Designing a minibinder against a Lactobacillaceae ArsR family regulator

The target is an ArsR family transcriptional regulator from Lactobacillaceae.

Target sequence: MTEDLNPRFFQLTRALNHPIRIQILNYLMNHGESNVTTLVQQVNVTQPAVSRHLRLLLDANLVSDRQAGKEKLYQLADTHVIEILALMNQHITEL

Starting binder: MEEMLSGERRRRFVELFLRIAEFLASLLSRIISKILAAALQSTSSEKRRRLIKKVRQIARGFIEIQIDGAEEMLEDMEEEEQ

Predicted structure:
């Protein structure tokens, strides 16, 4: 097997490289599981845009979903995502 | 008046994009530096070439991601203007 760079590295980096996706992740970190309607209200973009961003976050394993009755709830995938967000937020606020 | 509000919102999105990009660049810079240090310390010409090739792969991939991200953000801003 070649020692090429793990493709998930670039997938993760691409998923983090958008302000709306960071806003979604920060909301989930601070408020817990949420459905798409709540996320749309919080990030001020269209629902199709939120759904598109959620798909990208799911594919990168930054969020996960579960079915809760008739609703799908989204949450951060694991505690490593919290650590990444904490470092990013610290960097963004340092000036 | 709409142009003024759109300009301020655009500036805010661009600022956030740039700060996120700076964060990701700082992480990649640390990874690249570690790989280059390993290459400089290696006595194997084959290993050095392999490590430098990996650095090129990382750098090219990151540049593509940043360009794609900027285009994606422009697409989102155009949707909000409609």
């Amino acid at each position: 097997m070649t020692e090429d760079l793990n493709p998930r590295f670039f997938q993760l980096t691409r998923a983090l490289n958008h302000p709306i996706r960071i806003q979604i992740l920060n909301y989930l970190m601070n408020h817990g599981e949420s459905n798409v309607t709540t996320l749309v209200q919080q990030v001020n973009v269209t629902q199709p845009a939120v759904s598109r961003h959620l798909r990208l976050l799911l594919d990168a394993n930054l969020v996960s979903d579960r079915q809760a009755g008739k609703e799908k709830l989204y949450q951060l995938a694991d505690t490593h995502v919290i650590e990444i967000l904490a470092l990013m937020n610290q960097h963004i606020t340092e000036l | 008046m709409e142009e003024m509000l759109s300009g301020e919102r655009r500036r805010r999105f661009v600022e956030l994009f740039l700060r996120i990009a700076e964060f990701l660049a700082s992480l990649l810079s640390r990874i690249i530096s570690k790989i280059l240090a390993a290459a400089l310390q290696s006595t194997s010409s084959e290993k050095r070439r392999r490590l430098i090739k990996k650095v090129r792969q990382i750098a090219r991939g990151f540049i593509e991601i940043q360009i794609d991200g900027a285009e994606e953000m422009l697409e989102d801003m155009e949707e909000e203007e409609q």

All structures and binding changes here are computed predictions, not measurements.

1. Q: Is E75R likely to harm binding compared with the template, the best design so far? A: No, it is likely neutral. Binder E75, on helix 2, has no steady target contact. Arginine packs against target R52, but their like charges may cancel any benefit. The starting binder remains the template.

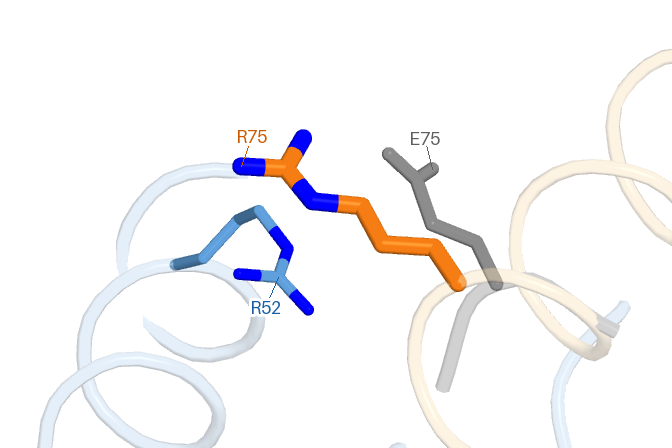
E75R beside target R52, with the old side chain gray, the new one orange and target residues blue. The close-ups each come from a single predicted structure, whose polar contacts are dashed; a bond that most other predictions lack is treated as absent in the text.

2. Q: Does L28Y/G61K make a better binder? A: Yes, a far better one is predicted, and it becomes the template. On helix 1, L28 meets only target F9, whereas tyrosine also covers F10 and hydrogen-bonds to T13. On helix 2, G61 grazes target F10, while lysine packs against it, though near the like charge of R14. Either replacement could drive the gain.

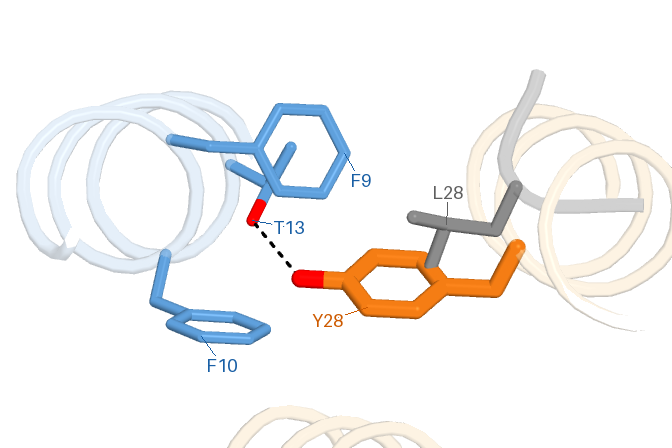
L28Y with target F9, F10 and T13.

3. Q: Is K47R predicted to be better, worse or the same? A: About the same, so the template stays. Neither side chain at this helix 2 position makes steady contact with the target, and the charge is unchanged.

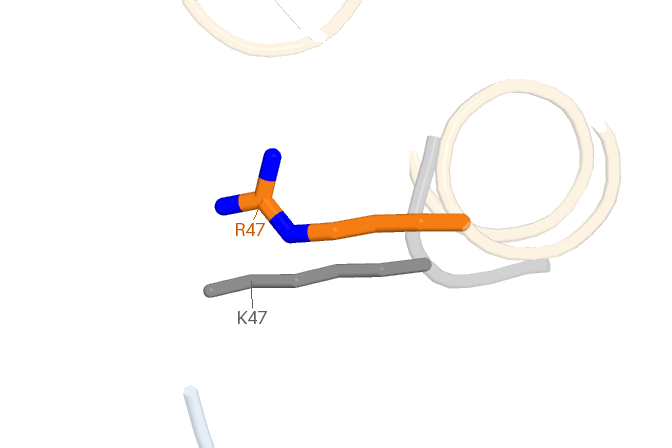
K47R, with no target residue close enough to draw.

4. Q: Is the F13L candidate expected to bind more tightly or more loosely? A: More tightly, in the model, and it becomes the template. Binder F13, on helix 1, lies against target P19 and I20; leucine keeps only P19. Binder R9 gains a hydrogen bond to the backbone of target N44, so the smaller side chain may let the helix settle better.

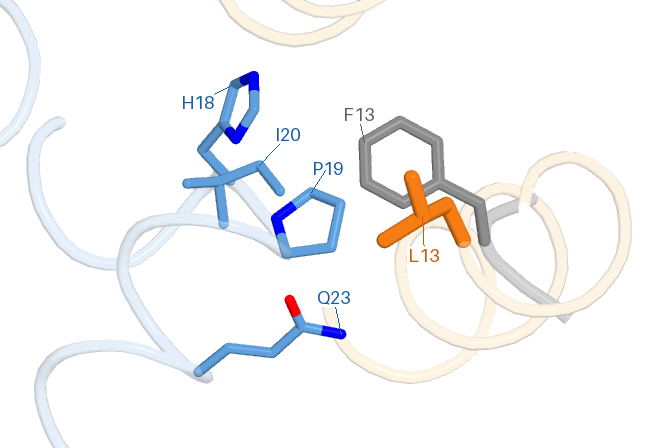
F13L with target H18, P19, I20 and Q23.

5. Q: Would swapping the template for R19A improve predicted binding? A: No, it is a lateral change and is dropped. On helix 1, R19 hydrogen-bonds to the backbone of target I92 and forms a salt bridge with E94. Alanine keeps only the packing on I92, so those polar links appear dispensable.

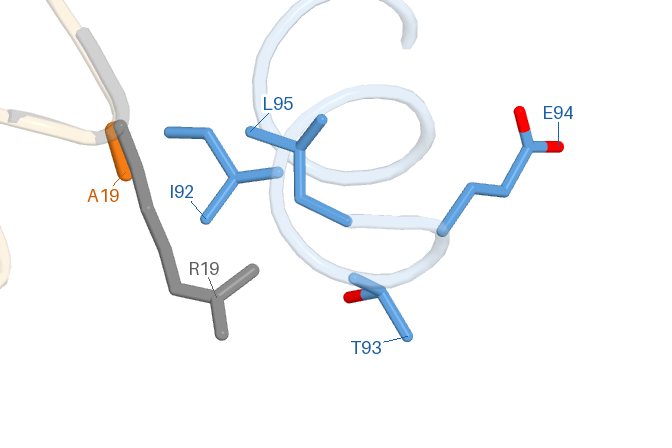
R19A with target I92, E94 and L95.

6. Q: Is M73L likely to harm binding? A: No, it is likely neutral, and the template stands. Binder M73, on helix 2, rests on target H18 and P19. Leucine, also hydrophobic, retains P19, which seems sufficient.

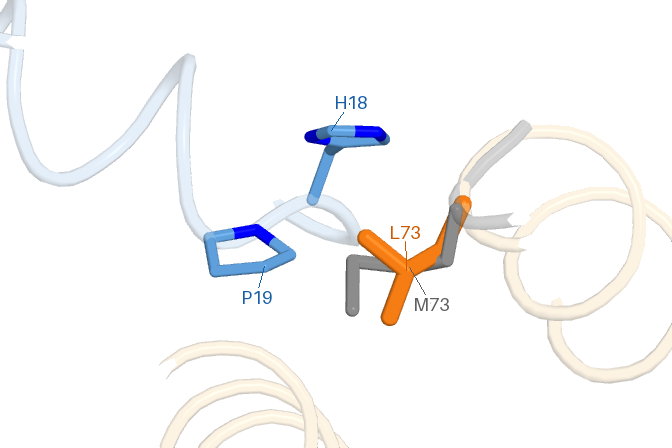
M73L with target H18 and P19.

7. Q: Does F23K/Y28F make a better binder? A: No, a far worse one is predicted, and it is discarded. Binder F23, on helix 1, sits against target L87, M88 and H91. Lysine leaves this largely hydrophobic patch, reaching L95 and the H91 backbone instead. Binder F28 keeps the ring packing but cannot hydrogen-bond to target T13. Both losses may matter.

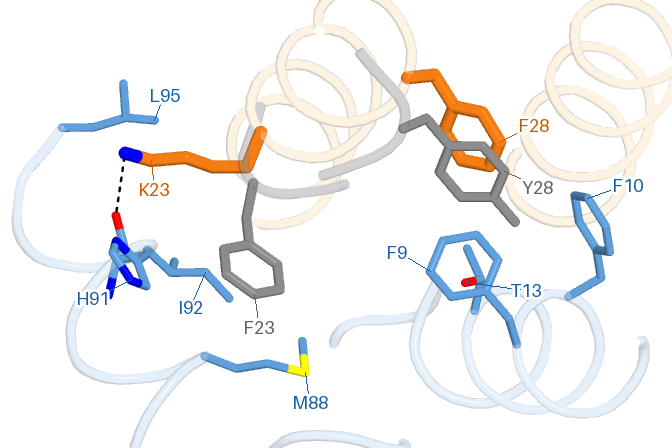
F23K/Y28F with target F9, F10, T13, M88, H91 and L95.

8. Q: Is F23G predicted to be better, worse or the same? A: Worse, so the template stays. Glycine gives up the ring's contacts with target L87, M88 and H91, and may also loosen the helix. This lone replacement suggests that F23 matters in its own right.

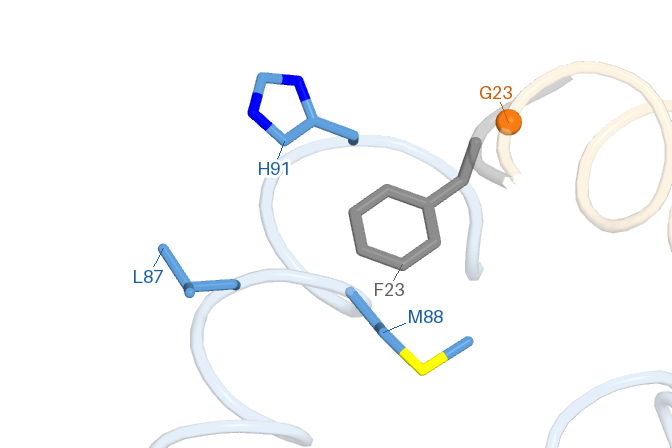
F23G with target L87, M88 and H91.

9. Q: Is K47R, on the present template, expected to bind more tightly or more loosely? A: Neither; it is modelled to bind about as well and is not kept. Lysine has no steady partner, and arginine only brushes target M1.

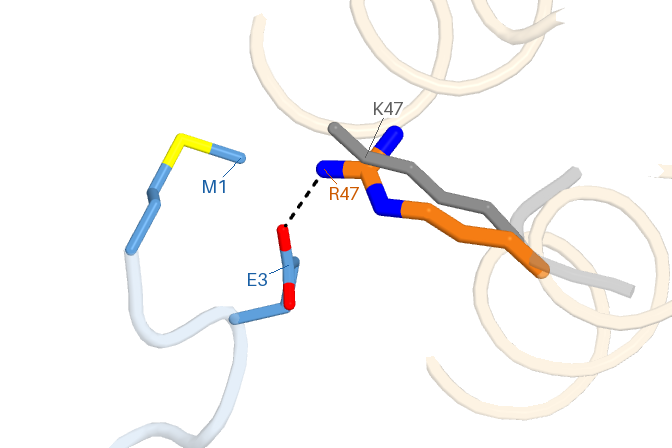
K47R with target M1 and E3.

10. Q: Would adopting L24I/I58V improve predicted binding? A: No, it is a lateral change, and the template remains. On helix 1, I24 meets target T13 and N17 just as leucine does. On helix 2, the shorter V58 only skims target L5 and F10, where isoleucine packs. These conservative hydrophobic replacements seem tolerated.

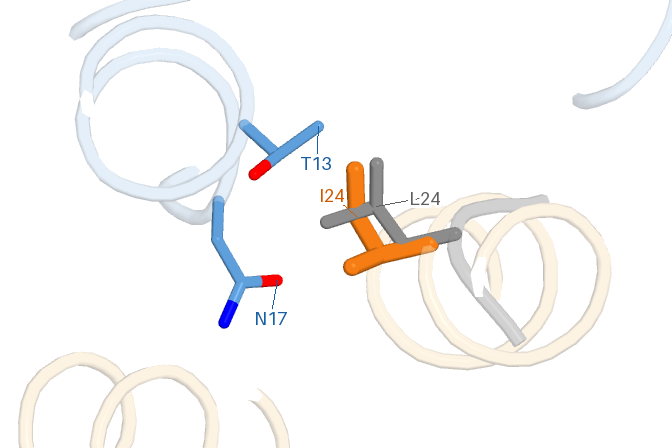
L24I with target T13 and N17.

11. Q: Is R19M/Y28V likely to harm binding? A: Yes, likely very harmful, and it is discarded. Binder M19 keeps target I92 but loses arginine's polar links. Binder V28 reaches only target F9, giving up F10 and T13. Since R19A is tolerated, losing the tyrosine is the likelier cause.

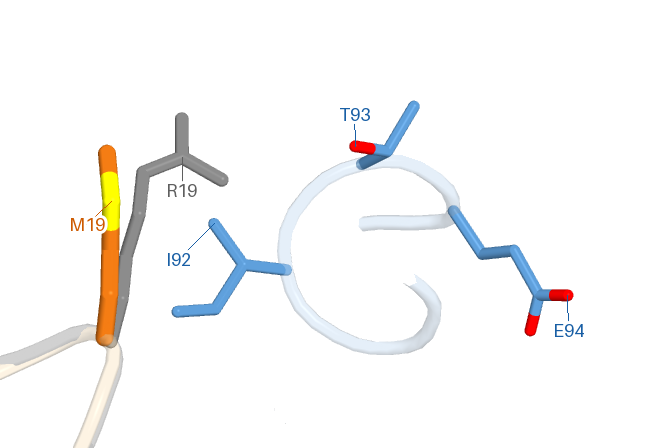
R19M with target I92, T93 and E94.

12. Q: Does L13A/I58S make a better binder? A: No, a worse one is predicted, so the template stays. Alanine scarcely reaches target P19, where leucine packs. Serine still meets target L5 and F10 but offers these hydrophobic residues a polar group. Binder R9 also loses target N44, and Y28 its hydrogen bond to target T13. Neither replacement can be singled out.

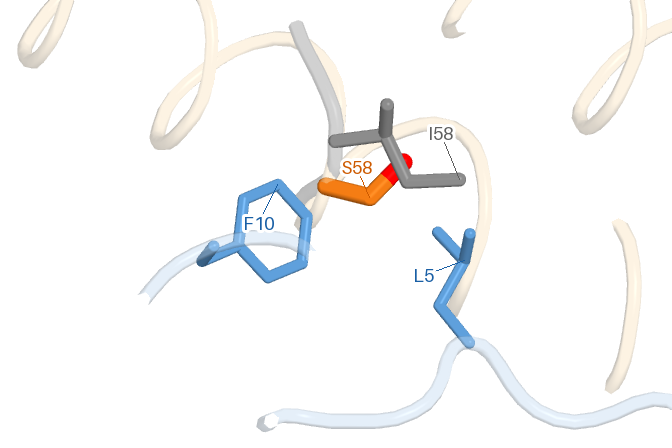
I58S with target L5 and F10.

13. Q: Is L16M/E64A predicted to be better, worse or the same? A: About the same, and neither is kept. On helix 1, methionine retains the binder leucine's contact with target P19 and trades I92 for I22, another hydrophobic partner. On helix 2, E64 only grazes target R14, so alanine probably forfeits little.

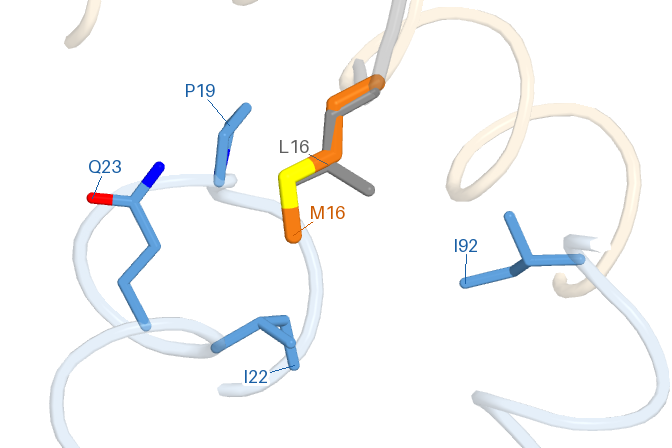
L16M with target P19, I22, Q23 and I92.

14. Q: Is Y28V/Q66K expected to bind more tightly or more loosely? A: More loosely, in the model, so the template stands. Valine again loses target F10 and T13. On helix 2, lysine fails to keep the hydrogen bond from Q66 to target N17. Both candidates with Y28V fare poorly, which implicates it without isolating it.

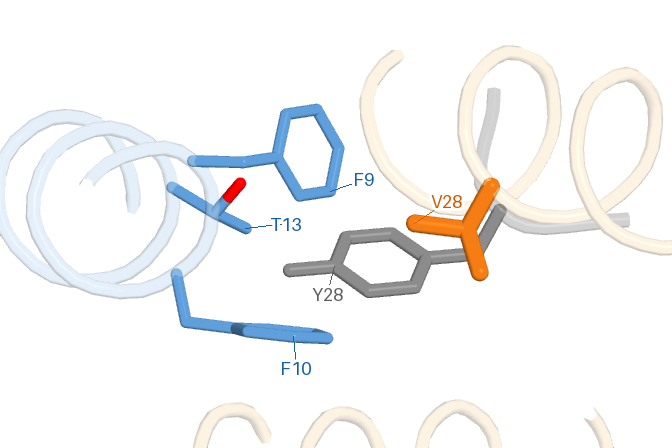
Y28V with target F9, F10 and T13.

15. Q: Would swapping the template for I20M improve predicted binding? A: No, it is a large setback and is dropped. Binder I20, on helix 1, nestles among target P19, I22 and M88. Methionine keeps these and adds N17, H18 and I92, so the contacts do not explain the decline. Perhaps the site needs isoleucine's compact shape.

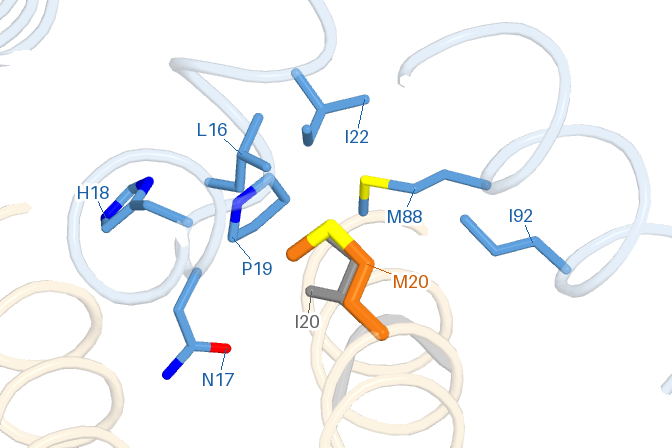
I20M with target N17, H18, P19, I22, M88 and I92.

16. Q: Is L24W/D68E likely to harm binding? A: No, it is likely beneficial, and it becomes the template. Binder L24 touches target T13 and N17, whereas tryptophan spreads across F9, L12, T13, L16 and M88. On helix 2, E68 keeps aspartate's salt bridge to target R14. Filling the hydrophobic patch plausibly explains the gain, though the replacements are not tested separately.

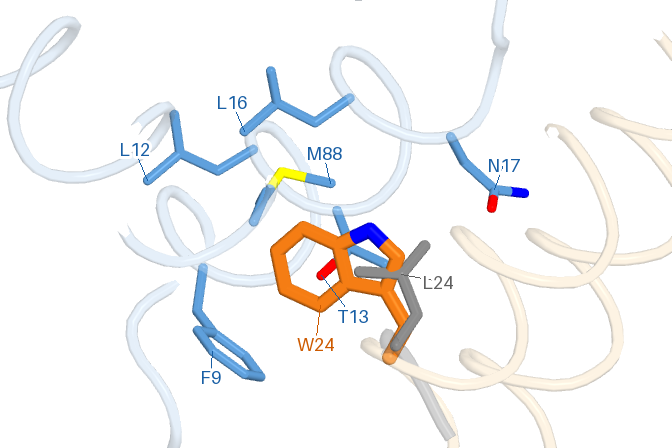
L24W with target F9, L12, T13, L16, N17 and M88.

17. Q: Does I20T/I35F make a better binder? A: No, a far worse one is predicted, and it is discarded. Threonine, smaller and polar, keeps target N17 and I92 but loses P19 and I22. Further along helix 1, I35 has no steady contact, and phenylalanine just brushes target L5. Given I20M, position 20 is the stronger suspect.

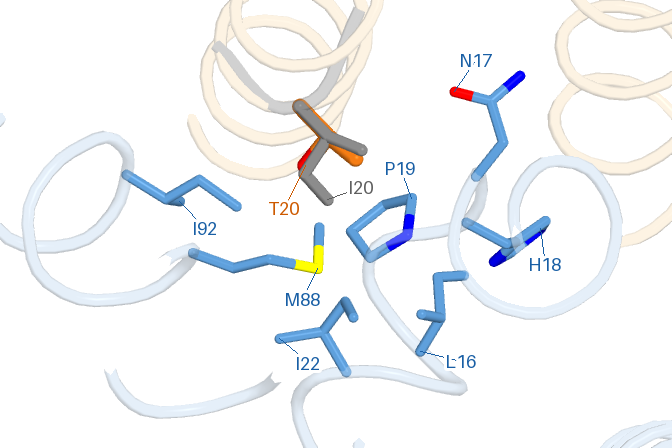
I20T with target N17, P19, I22 and I92.

18. Q: Is W24F/I65Q predicted to be better, worse or the same? A: Worse, so the template stays. The smaller ring loses target F9 and L12 while picking up N17. On helix 2, glutamine gives up isoleucine's packing on target F10 but adds hydrogen bonds to T13 and the R14 backbone. These apparently fail to offset the hydrophobic contact lost across the pair.

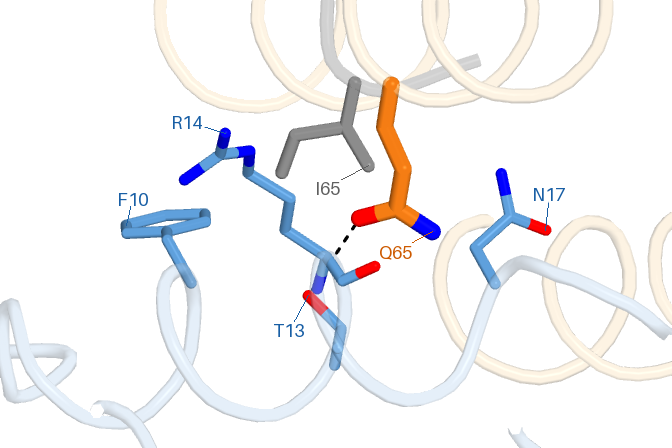
I65Q with target F10, T13, R14 and N17.

The best design is candidate 16, carrying F13L/L24W/L28Y/G61K/D68E. It is predicted to bind far better than the start, with a confidently modelled interface.

Final binder: MEEMLSGERRRRLVELFLRIAEFWASLYSRIISKILAAALQSTSSEKRRRLIKKVRQIARKFIEIQIEGAEEMLEDMEEEEQ

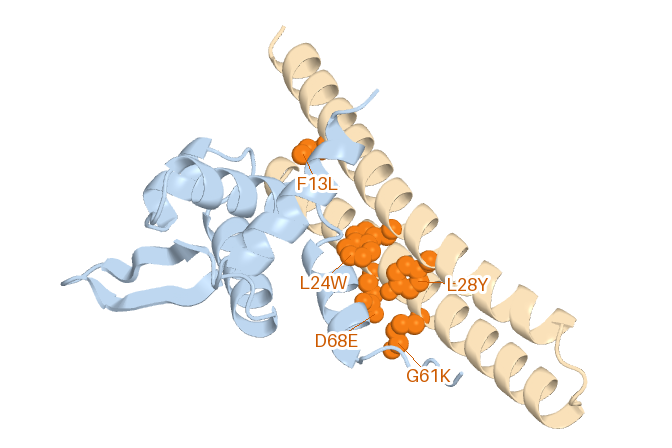
The final complex, with the target pale blue, the binder pale orange and the replaced side chains as orange spheres.

The predictions favor a hydrophobic core on binder helix 1: isoleucine at 20 against target P19 and I22, phenylalanine at 23 against L87, M88 and H91, and leucine over phenylalanine at 13 beside P19. They also favor tryptophan at 24 and tyrosine at 28, covering the target's surface around F9 and T13, though each arrives with a second replacement.

On helix 2, the favored design keeps hydrophobic I58 and I65 against the target's L5 to N17 stretch, with K61 on target F10. Its acidic residues 68, 72, 76 and 79 pair with target R14, R21 and R52, although their necessity is untested. Binder positions 16, 19, 47, 64, 73 and 75 tolerate the replacements tried.

The predictions argue against methionine at 20 and glycine at 23 and, less directly, against shrinking 24 or 28 or putting polar side chains at 20, 23, 58 or 65. Extra contacts alone do not ensure better predicted binding.